# Side-chain replacements in an antibody Fv against a DUF4224 protein

The target is a DUF4224 domain-containing protein from Pseudomonadota.

Target sequence: MFLTEEEVAELTGYKRARDQVRWLERERFGFVIDGNGRPKVLREVVLARLGSVSSKRKEPQLRLA

Starting Fv, with its heavy and light chains each numbered sequentially: VH: QVQLVQSGAEVKKPGASVKVSCKASGYTFTDSYMHWVRQAPGQGLEWIGYINIEFGTTHYNQKFKNRVTMTRDTSTSTAYMELSRLRSEDTAVYYCARAEVDDETLAEPFDIWGQGTTLTVSS VL: DIQMTQSPSSLSASVGDRVTITCKASQSLSTDGNNYLNWYQQKPGKAPKLLIYAASSLQSGVPSRFSGSGSGTDFTLTISPVQAEDFATYYCQQDNDYPFTFGAGTKLELK

In silico complex, binder last:
Amino acid sequence: MFLTEEEVAELTGYKRARDQVRWLERERFGFVIDGNGRPKVLREVVLARLGSVSSKRKEPQLRLA
Amino acid sequence: QVQLVQSGAEVKKPGASVKVSCKASGYTFTDSYMHWVRQAPGQGLEWIGYINIEFGTTHYNQKFKNRVTMTRDTSTSTAYMELSRLRSEDTAVYYCARAEVDDETLAEPFDIWGQGTTLTVSS
Amino acid sequence: DIQMTQSPSSLSASVGDRVTITCKASQSLSTDGNNYLNWYQQKPGKAPKLLIYAASSLQSGVPSRFSGSGSGTDFTLTISPVQAEDFATYYCQQDNDYPFTFGAGTKLELK
């Protein structure tokens, strides 16, 4: 499922959507921007980056928006 | 010496498509965002969207989402905007504009603009 | 969408005058301690030129007779003293939230 708005703000350290998007791009997270202009991030994307023990893998192409 | 040079004027019929180019020089193209802004005759400025040049990711004003595509070619330092299913209301000058994020304020102002490309859509 | 209301829509001034142009946003442009409001100048047949970013920061190469102020929803561009080359249309623009939006413009004319 997607992170909540509060969880996106916690992850990125920003409340402004433009700064959240910029941070997600720079850090190479997969995300999409919804119809209200808010970045949407899958929880499993975050968990894989922060908790993964795999050193190398070929990931499915995620949309980098 | 930083500049953006856009492709020439276009005349199109309703229902057609147009692709405008914007060639950058004098700076590191991949370190920037390219925004597109249009201006209808006698009217103000309207933001269309941007492309992150480094990653190729885009965000469009919802008004244009299903009709606009922004791309870039880093080997030629050129950004492109394609607008499809043209209507008479799309008659405007189309600008590309570089955005450079200010590290202190986080503002993303449009500090360099192309000369504009005039699009006329008429029957 | 954040609506941007500029006033006046036009004004006349003489060289040497002090001119004030206002911009009001339908929502606060102050987020995370920054003010996301930019000012542009546009002359007929030309692209816009950046003057002020982040409400009050002067763009490199722009004369100091241009200044910006304000926070929240209310912002001001001041030109003092007006010079002959300043007769143009001025636009405010917010980059706080998507979509980015512009004011309708203020035309400064020679009296």
């Amino acid at each position: 499922m997607f992170l909540t708005e509060e969880e996106v703000a916690e992850l990125t350290g920003y409340k402004r959507a433009r700064d959240q998007v910029r941070w997600l791009e720079r850090e190479r997270f997969g995300f999409v921007i919804d119809g209200n202009g808010r970045p949407k991030v899958l929880r499993e994307v975050v968990l894989a980056r922060l908790g993964s023990v795999s050193s190398k893998r070929k990931e499915p192409q995620l949309r980098l928006a | 010496q930083v500049q953006l040079v856009q492709s020439g004027a276009e005349v199109k019929k309703p229902g057609a498509s147009v692709k405008v180019s914007c060639k950058a020089s004098g700076y590191t193209f991949t370190d920037s965002y390219m925004h597109w802004v249009r201006q209808a005759p006698g009217q103000g400025l309207e933001w269309i969207g941007y492309i992150n040049i480094e990653f190729g990711t885009t965000h469009y004003n919802q008004k244009f989402k299903n009709r606009v595509t922004m791309t870039r070619d880093t080997s030629t330092s050129t950004a492109y905007m394609e607008l499809s299913r043209l209507r008479s209301e799309d008659t405007a000058v189309y600008y590309c504009a570089r955005a450079e994020v200010d590290d202190e304020t986080l503002a993303e102002p449009f500090d360099i603009w192309g000369q504009g490309t005039t699009l006329t859509v008429s029957s | 969408d954040i609506q941007m209301t500029q006033s006046p829509s036009s004004l006349s001034a003489s060289v040497g005058d002090r001119v004030t142009i206002t911009c009001k946003a339908s929502q606060s442009l102050s987020t995370d301690g920054n003010n996301y409001l930019n000012w542009y100048q546009q002359k007929p047949g030309k692209a816009p030129k950046l003057l002020i970013y982040a409400a009050s920061s002067l763009q490199s190469g722009v004369p100091s007779r241009f200044s910006g102020s304000g926070s929240g929803t209310d912002f001001t561009l001041t030109i003092s003293p007006v010079q002959a080359e300043d007769f143009a249309t001025y636009y405010c623009q917010q980059d706080n939230d998507y979509p980015f939006t512009f004011g309708a413009g203020t035309k400064l004319e020679l009296k």

All structures and binding outcomes described here are computational predictions, not measurements.

## Heavy CDR2 and the CDR3 loops

The first variant combines heavy H59→Y with light F100→Y, and is expected to be a stronger binder than the starting design. Heavy Y59 keeps the histidine's contact with target I33, adds one with G37, and hydrogen bonds to the backbone of G35 and G37. Light Y100 only grazes target R16 and R18, whereas the phenylalanine rests against R18. Heavy Y50 also loses its hold on that arginine. This variant alone cannot show which replacement helps, and both pass into the incumbent, the best design so far.

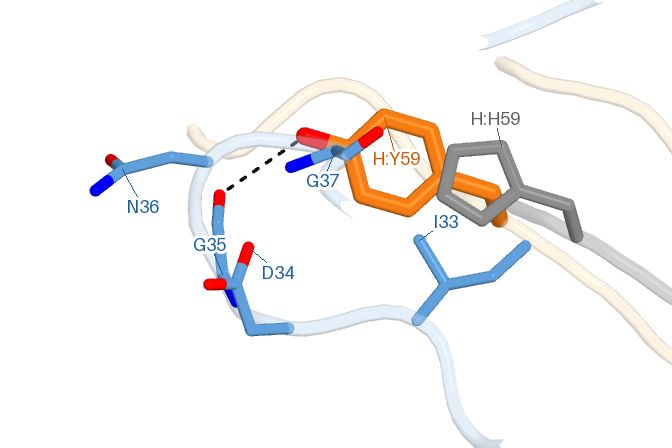
Heavy H59→Y beside target I33 to G37, with the old side chain in gray, the new one in orange and target residues in blue. Only one of the repeated predictions is pictured each time, with dashes for its possible hydrogen bonds; a bond that most other predictions lack is treated as absent in the text.

Heavy P109→L is favored by the calculation and joins the incumbent. Neither side chain makes lasting contact with the target, so direct interactions do not explain the gain. Proline restricts the backbone, and its removal may let heavy CDR3 settle differently.

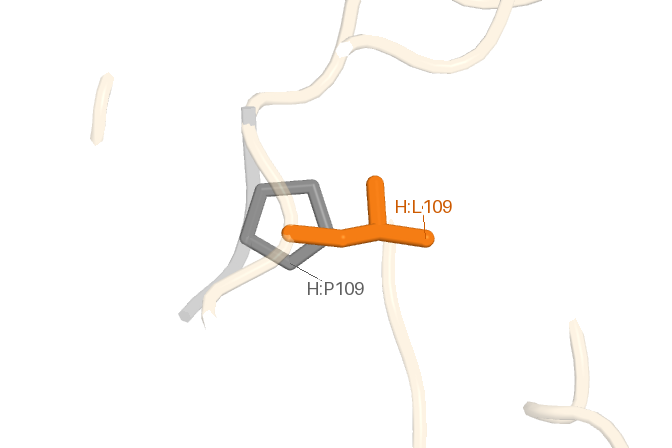
Heavy P109→L, with no target residue near enough to be drawn.

With light Y100→L, the Fv is expected to be a much weaker binder, and tyrosine stays. Leucine lies against target R18, which tyrosine hardly reaches. Since the original phenylalanine also contacts R18, closeness to that arginine seems a poor guide here. The phenolic ring may instead support the neighboring loops.

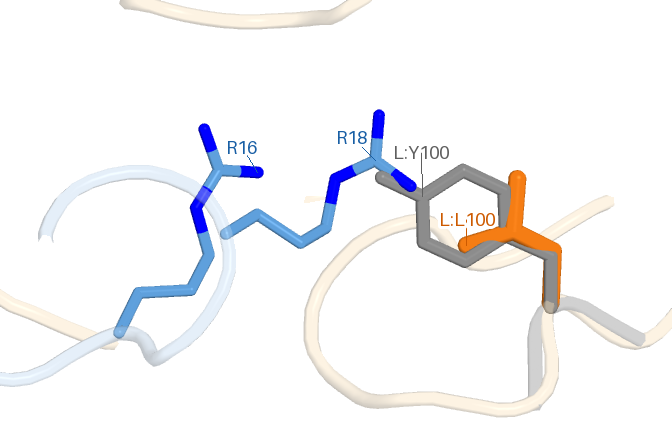
Light Y100→L near target R16 and R18.

The calculation disfavors light N96→M. Both residues only brush target R16, but in the variant light T31 loses its contacts with target K15 and R16. The longer, nonpolar side chain may therefore act indirectly, by disturbing light CDR1.

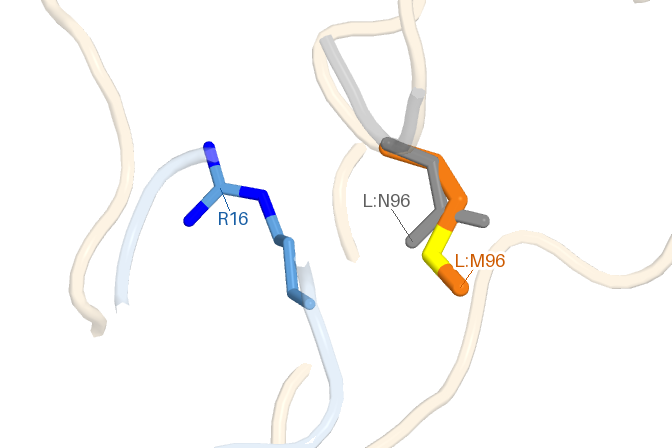
Light N96→M next to target R16.

Light D95→G is computed to be unfavorable. Glycine preserves the backbone hydrogen bond to target R16 but has no carboxylate to form the aspartate's salt bridge with it. The missing charge pair is a plausible cause, although glycine may also loosen the loop.

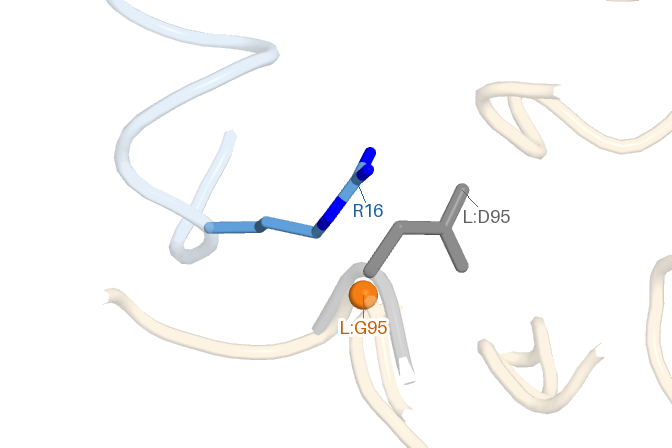
Light D95→G with target R16.

Heavy L106→E leaves predicted binding about the same, and the incumbent keeps leucine. The backbone hydrogen bond to target R16 survives, while packing against Y14 and D19 gives way to a salt bridge with R22. The new carboxylate also sits near the negative charge of target D19, so gains and costs may roughly cancel.

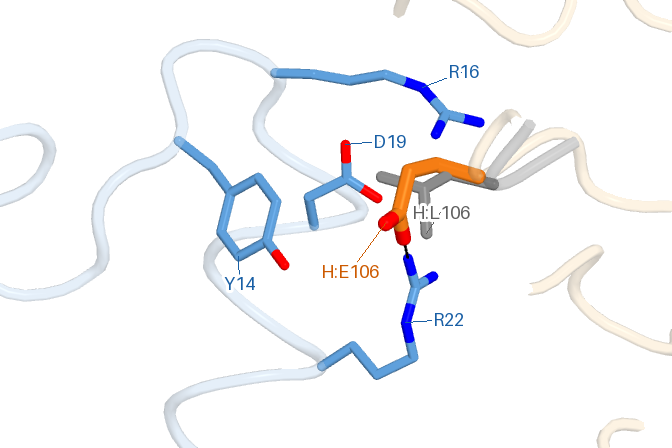
Heavy L106→E among target Y14, R16, D19 and R22.

Heavy Y59→H, a return to the starting residue, is strongly favored by the calculation and gives the new incumbent. Histidine gives up the hydrogen bond to the target G35 backbone, keeps the one to G37, and fits against N36 as well as I33 and G37. Elsewhere, heavy D103 gains a salt bridge to target R22, and light Y36 a hydrogen bond to target D19. The smaller ring may suit this target loop better. By inference, the first variant probably owes its advantage to light Y100, though that replacement is never made alone.

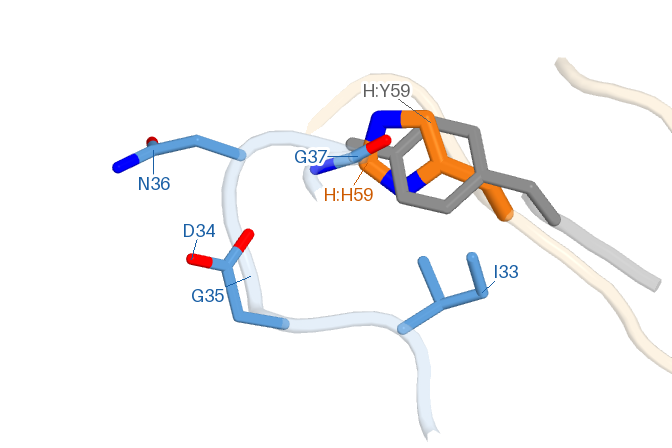
Heavy Y59→H alongside target I33, D34, G35, N36 and G37.

## Light CDR1 and the contacts along the target helix

Light D32→N is computed to be highly unfavorable. The aspartate lies against target Y14 and K15 and hydrogen bonds to the K15 backbone, despite the like charge of nearby D19. Asparagine removes that potential repulsion, yet loses the hydrogen bond and only skims target G13 and K15. The aspartate's fit to this loop appears to outweigh any electrostatic cost.

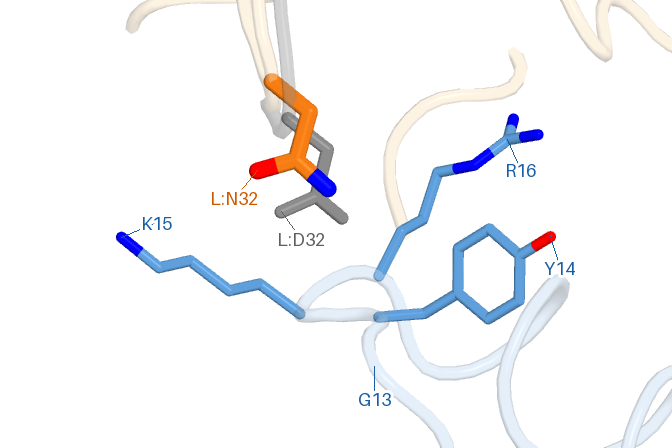
Light D32→N beside target G13, Y14, K15 and R16.

A variant pairing heavy D103→L with light D95→G is expected to bind far more weakly. Heavy D103 forms salt bridges with target R22 and R26, whereas leucine finds no stable partner, and light G95 again lacks the bridge to target R16. Losing acids at two basic sites probably accounts for the result, but the share due to heavy L103 is not isolated.

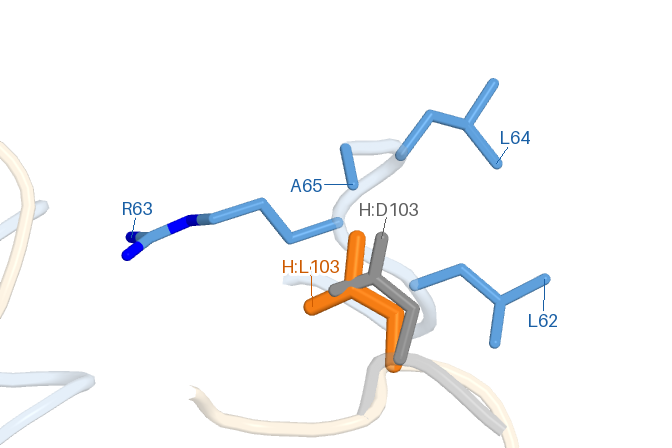
Heavy D103→L with target L62 to A65, the old binder superimposed on the new pose.

The calculation strongly disfavors heavy F55→N. Phenylalanine rests against target E25, which the smaller, polar asparagine scarcely reaches. Heavy Y33 also stops packing against that glutamate, and heavy H59 loses its hydrogen bond to the target G37 backbone. The broad ring may help seat the whole loop against the target.

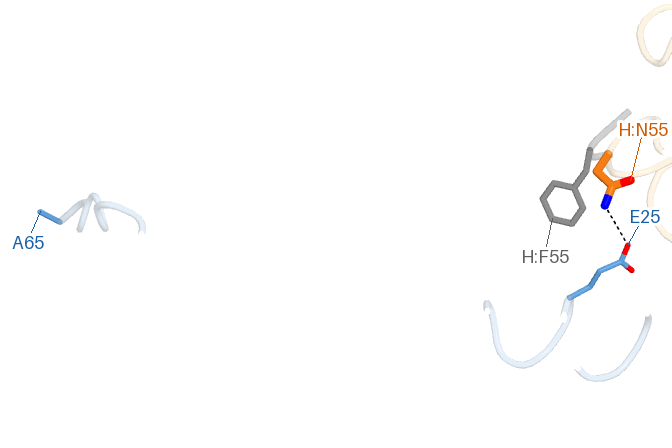
Heavy F55→N near target E25 and A65.

Light D32→Y is expected to give a much weaker binder. Locally the contacts increase, as tyrosine spreads over target Y14, K15, R16 and D19 and adds hydrogen bonds to D19 and the R16 backbone. However, heavy D103 loses its bridge to target R22, and heavy L106 its contact with target D19. Accommodating the ring may cost more across the interface than it gains in one place.

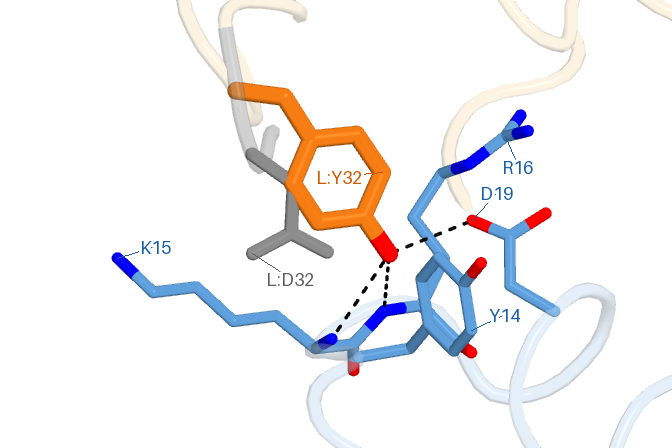
Light D32→Y among target Y14, K15, R16 and D19.

Heavy N52→F is computed to be very unfavorable. A hydrogen bond to target E25 is exchanged for packing against E25 and R26, while heavy H59 loses contact with target N36 and G37. Phenylalanine cannot replace the amide as a donor to the carboxylate, and its bulk may shift heavy CDR2.

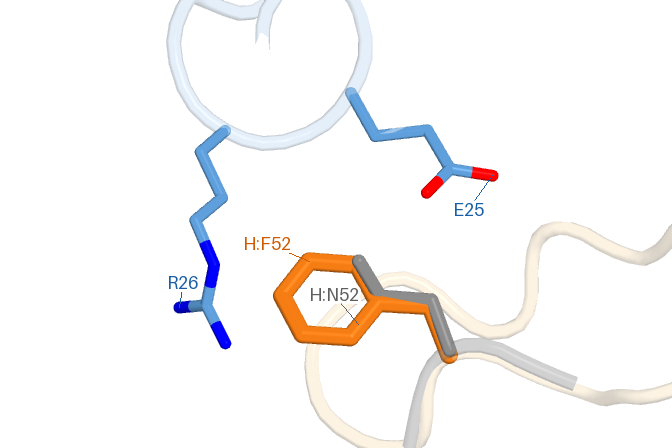
Heavy N52→F with target E25 and R26, the old binder superimposed on the new pose.

## Around target K15, R16 and R18

Together, heavy E108→W and light D32→W are strongly disfavored by the calculation. In the incumbent, heavy E108 forms a salt bridge with target R18, and light D32 bonds to the target K15 backbone. The variant cannot be placed reliably on the target, so its contacts are unknown. Lost charge and added bulk are both possible causes, and neither replacement can be singled out.

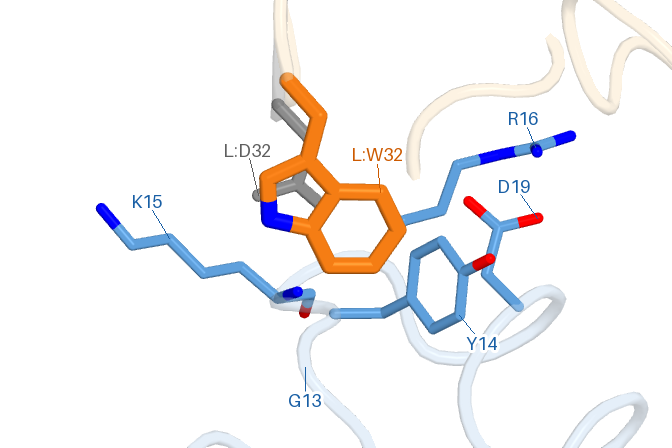
Light D32→W near target G13 to R16 and D19, the variant superimposed on the incumbent's pose.

The variant with light D95→E and light Y98→L is expected to be a far weaker binder. Glutamate keeps the charge and the backbone hydrogen bond to target R16 but not the salt bridge, which suggests that side-chain length matters. Leucine retains the tyrosine's contact with target G37 and loses the one with A17. Either change could contribute.

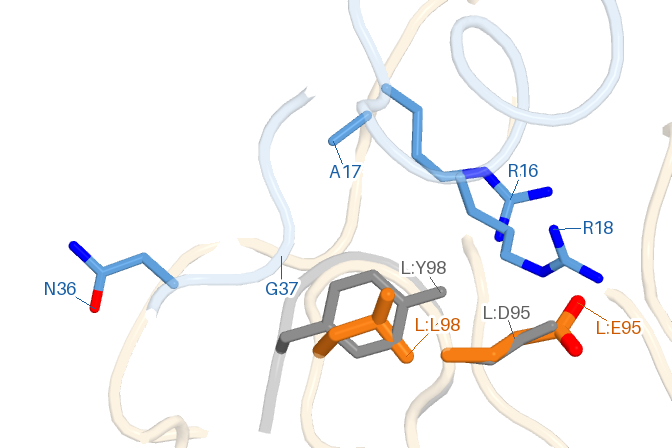
Light Y98→L and D95→E with target R16, A17, R18, N36 and G37.

Light D32→E is disfavored by a wide margin in the calculation. Glutamate reproduces the packing against target Y14 and K15 and the bond to the K15 backbone, so its own contacts do not explain the drop. The extra methylene may shift the pose, since light T31 loses contact with target K15 and heavy H59 loses its bond to target G37.

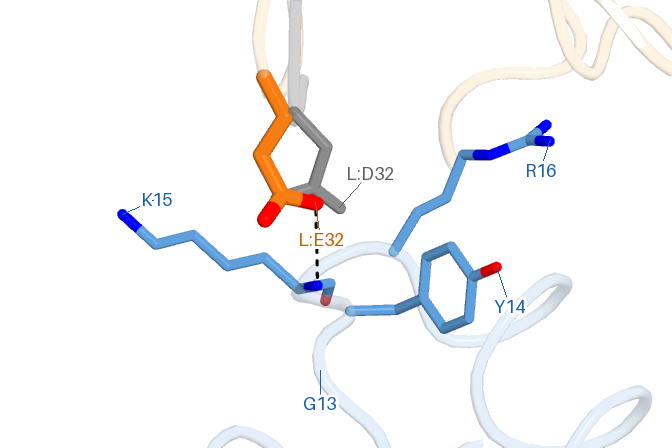
Light D32→E beside target G13 to R16.

Combining light D32→F with light Y36→W is computed to be highly unfavorable. The replacements remove the carboxylate beside target K15 and a tyrosine that lies against target R16 and hydrogen bonds to D19. No dependable pose emerges, so crowding of light CDR1 by the larger side chains remains a conjecture.

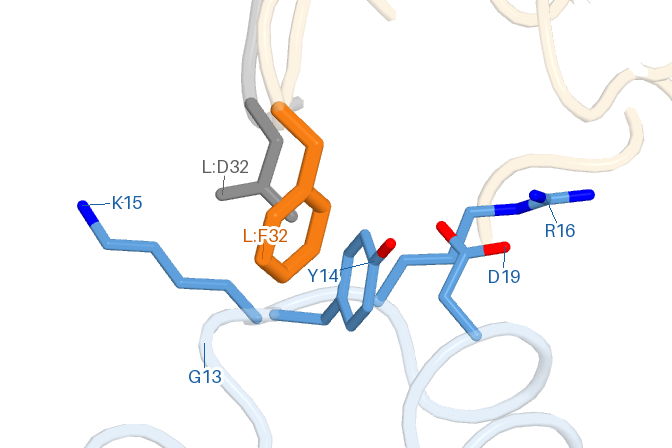
Light D32→F near target G13 to R16 and D19, the variant superimposed on the incumbent's pose.

## The interface as a whole

The best design in the series carries heavy P109→L and light F100→Y, with histidine back at heavy position 59. It is expected to be a much stronger binder than the starting Fv, and its interface is predicted with confidence.

Its sequence: VH: QVQLVQSGAEVKKPGASVKVSCKASGYTFTDSYMHWVRQAPGQGLEWIGYINIEFGTTHYNQKFKNRVTMTRDTSTSTAYMELSRLRSEDTAVYYCARAEVDDETLAELFDIWGQGTTLTVSS VL: DIQMTQSPSSLSASVGDRVTITCKASQSLSTDGNNYLNWYQQKPGKAPKLLIYAASSLQSGVPSRFSGSGSGTDFTLTISPVQAEDFATYYCQQDNDYPYTFGAGTKLELK

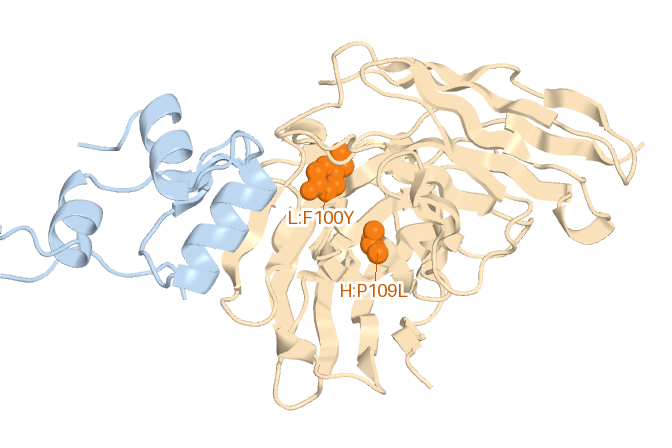
The whole final complex, with the target in pale blue, the binder in pale orange and the side chains that differ from the start as orange spheres.

The predictions favor a binder that meets this target's arginines with acids: light D95 for R16, heavy E108 for R18, and heavy D103 for R22 and R26. Light D97 also pairs with target R38, although it is never varied. At target E25 they favor a small hydrogen-bond donor, heavy N52, together with the ring of heavy F55. Against the target's I33 to G37 segment, histidine is preferred to tyrosine at heavy 59, and beside target Y14 and K15, aspartate at light 32 outranks every alternative tried. Tyrosine at light 100 and leucine at heavy 109 are favored despite little or no direct contact, while heavy 106 accepts either leucine or glutamate.

The calculations argue against removing the arginine-pairing acids, enlarging or neutralizing light D32, adding nonpolar bulk at heavy 52 or light 96, and giving up the rings at heavy 55 or light 100. They also caution against judging a replacement by its own contacts, since a local gain can come with losses elsewhere in the interface.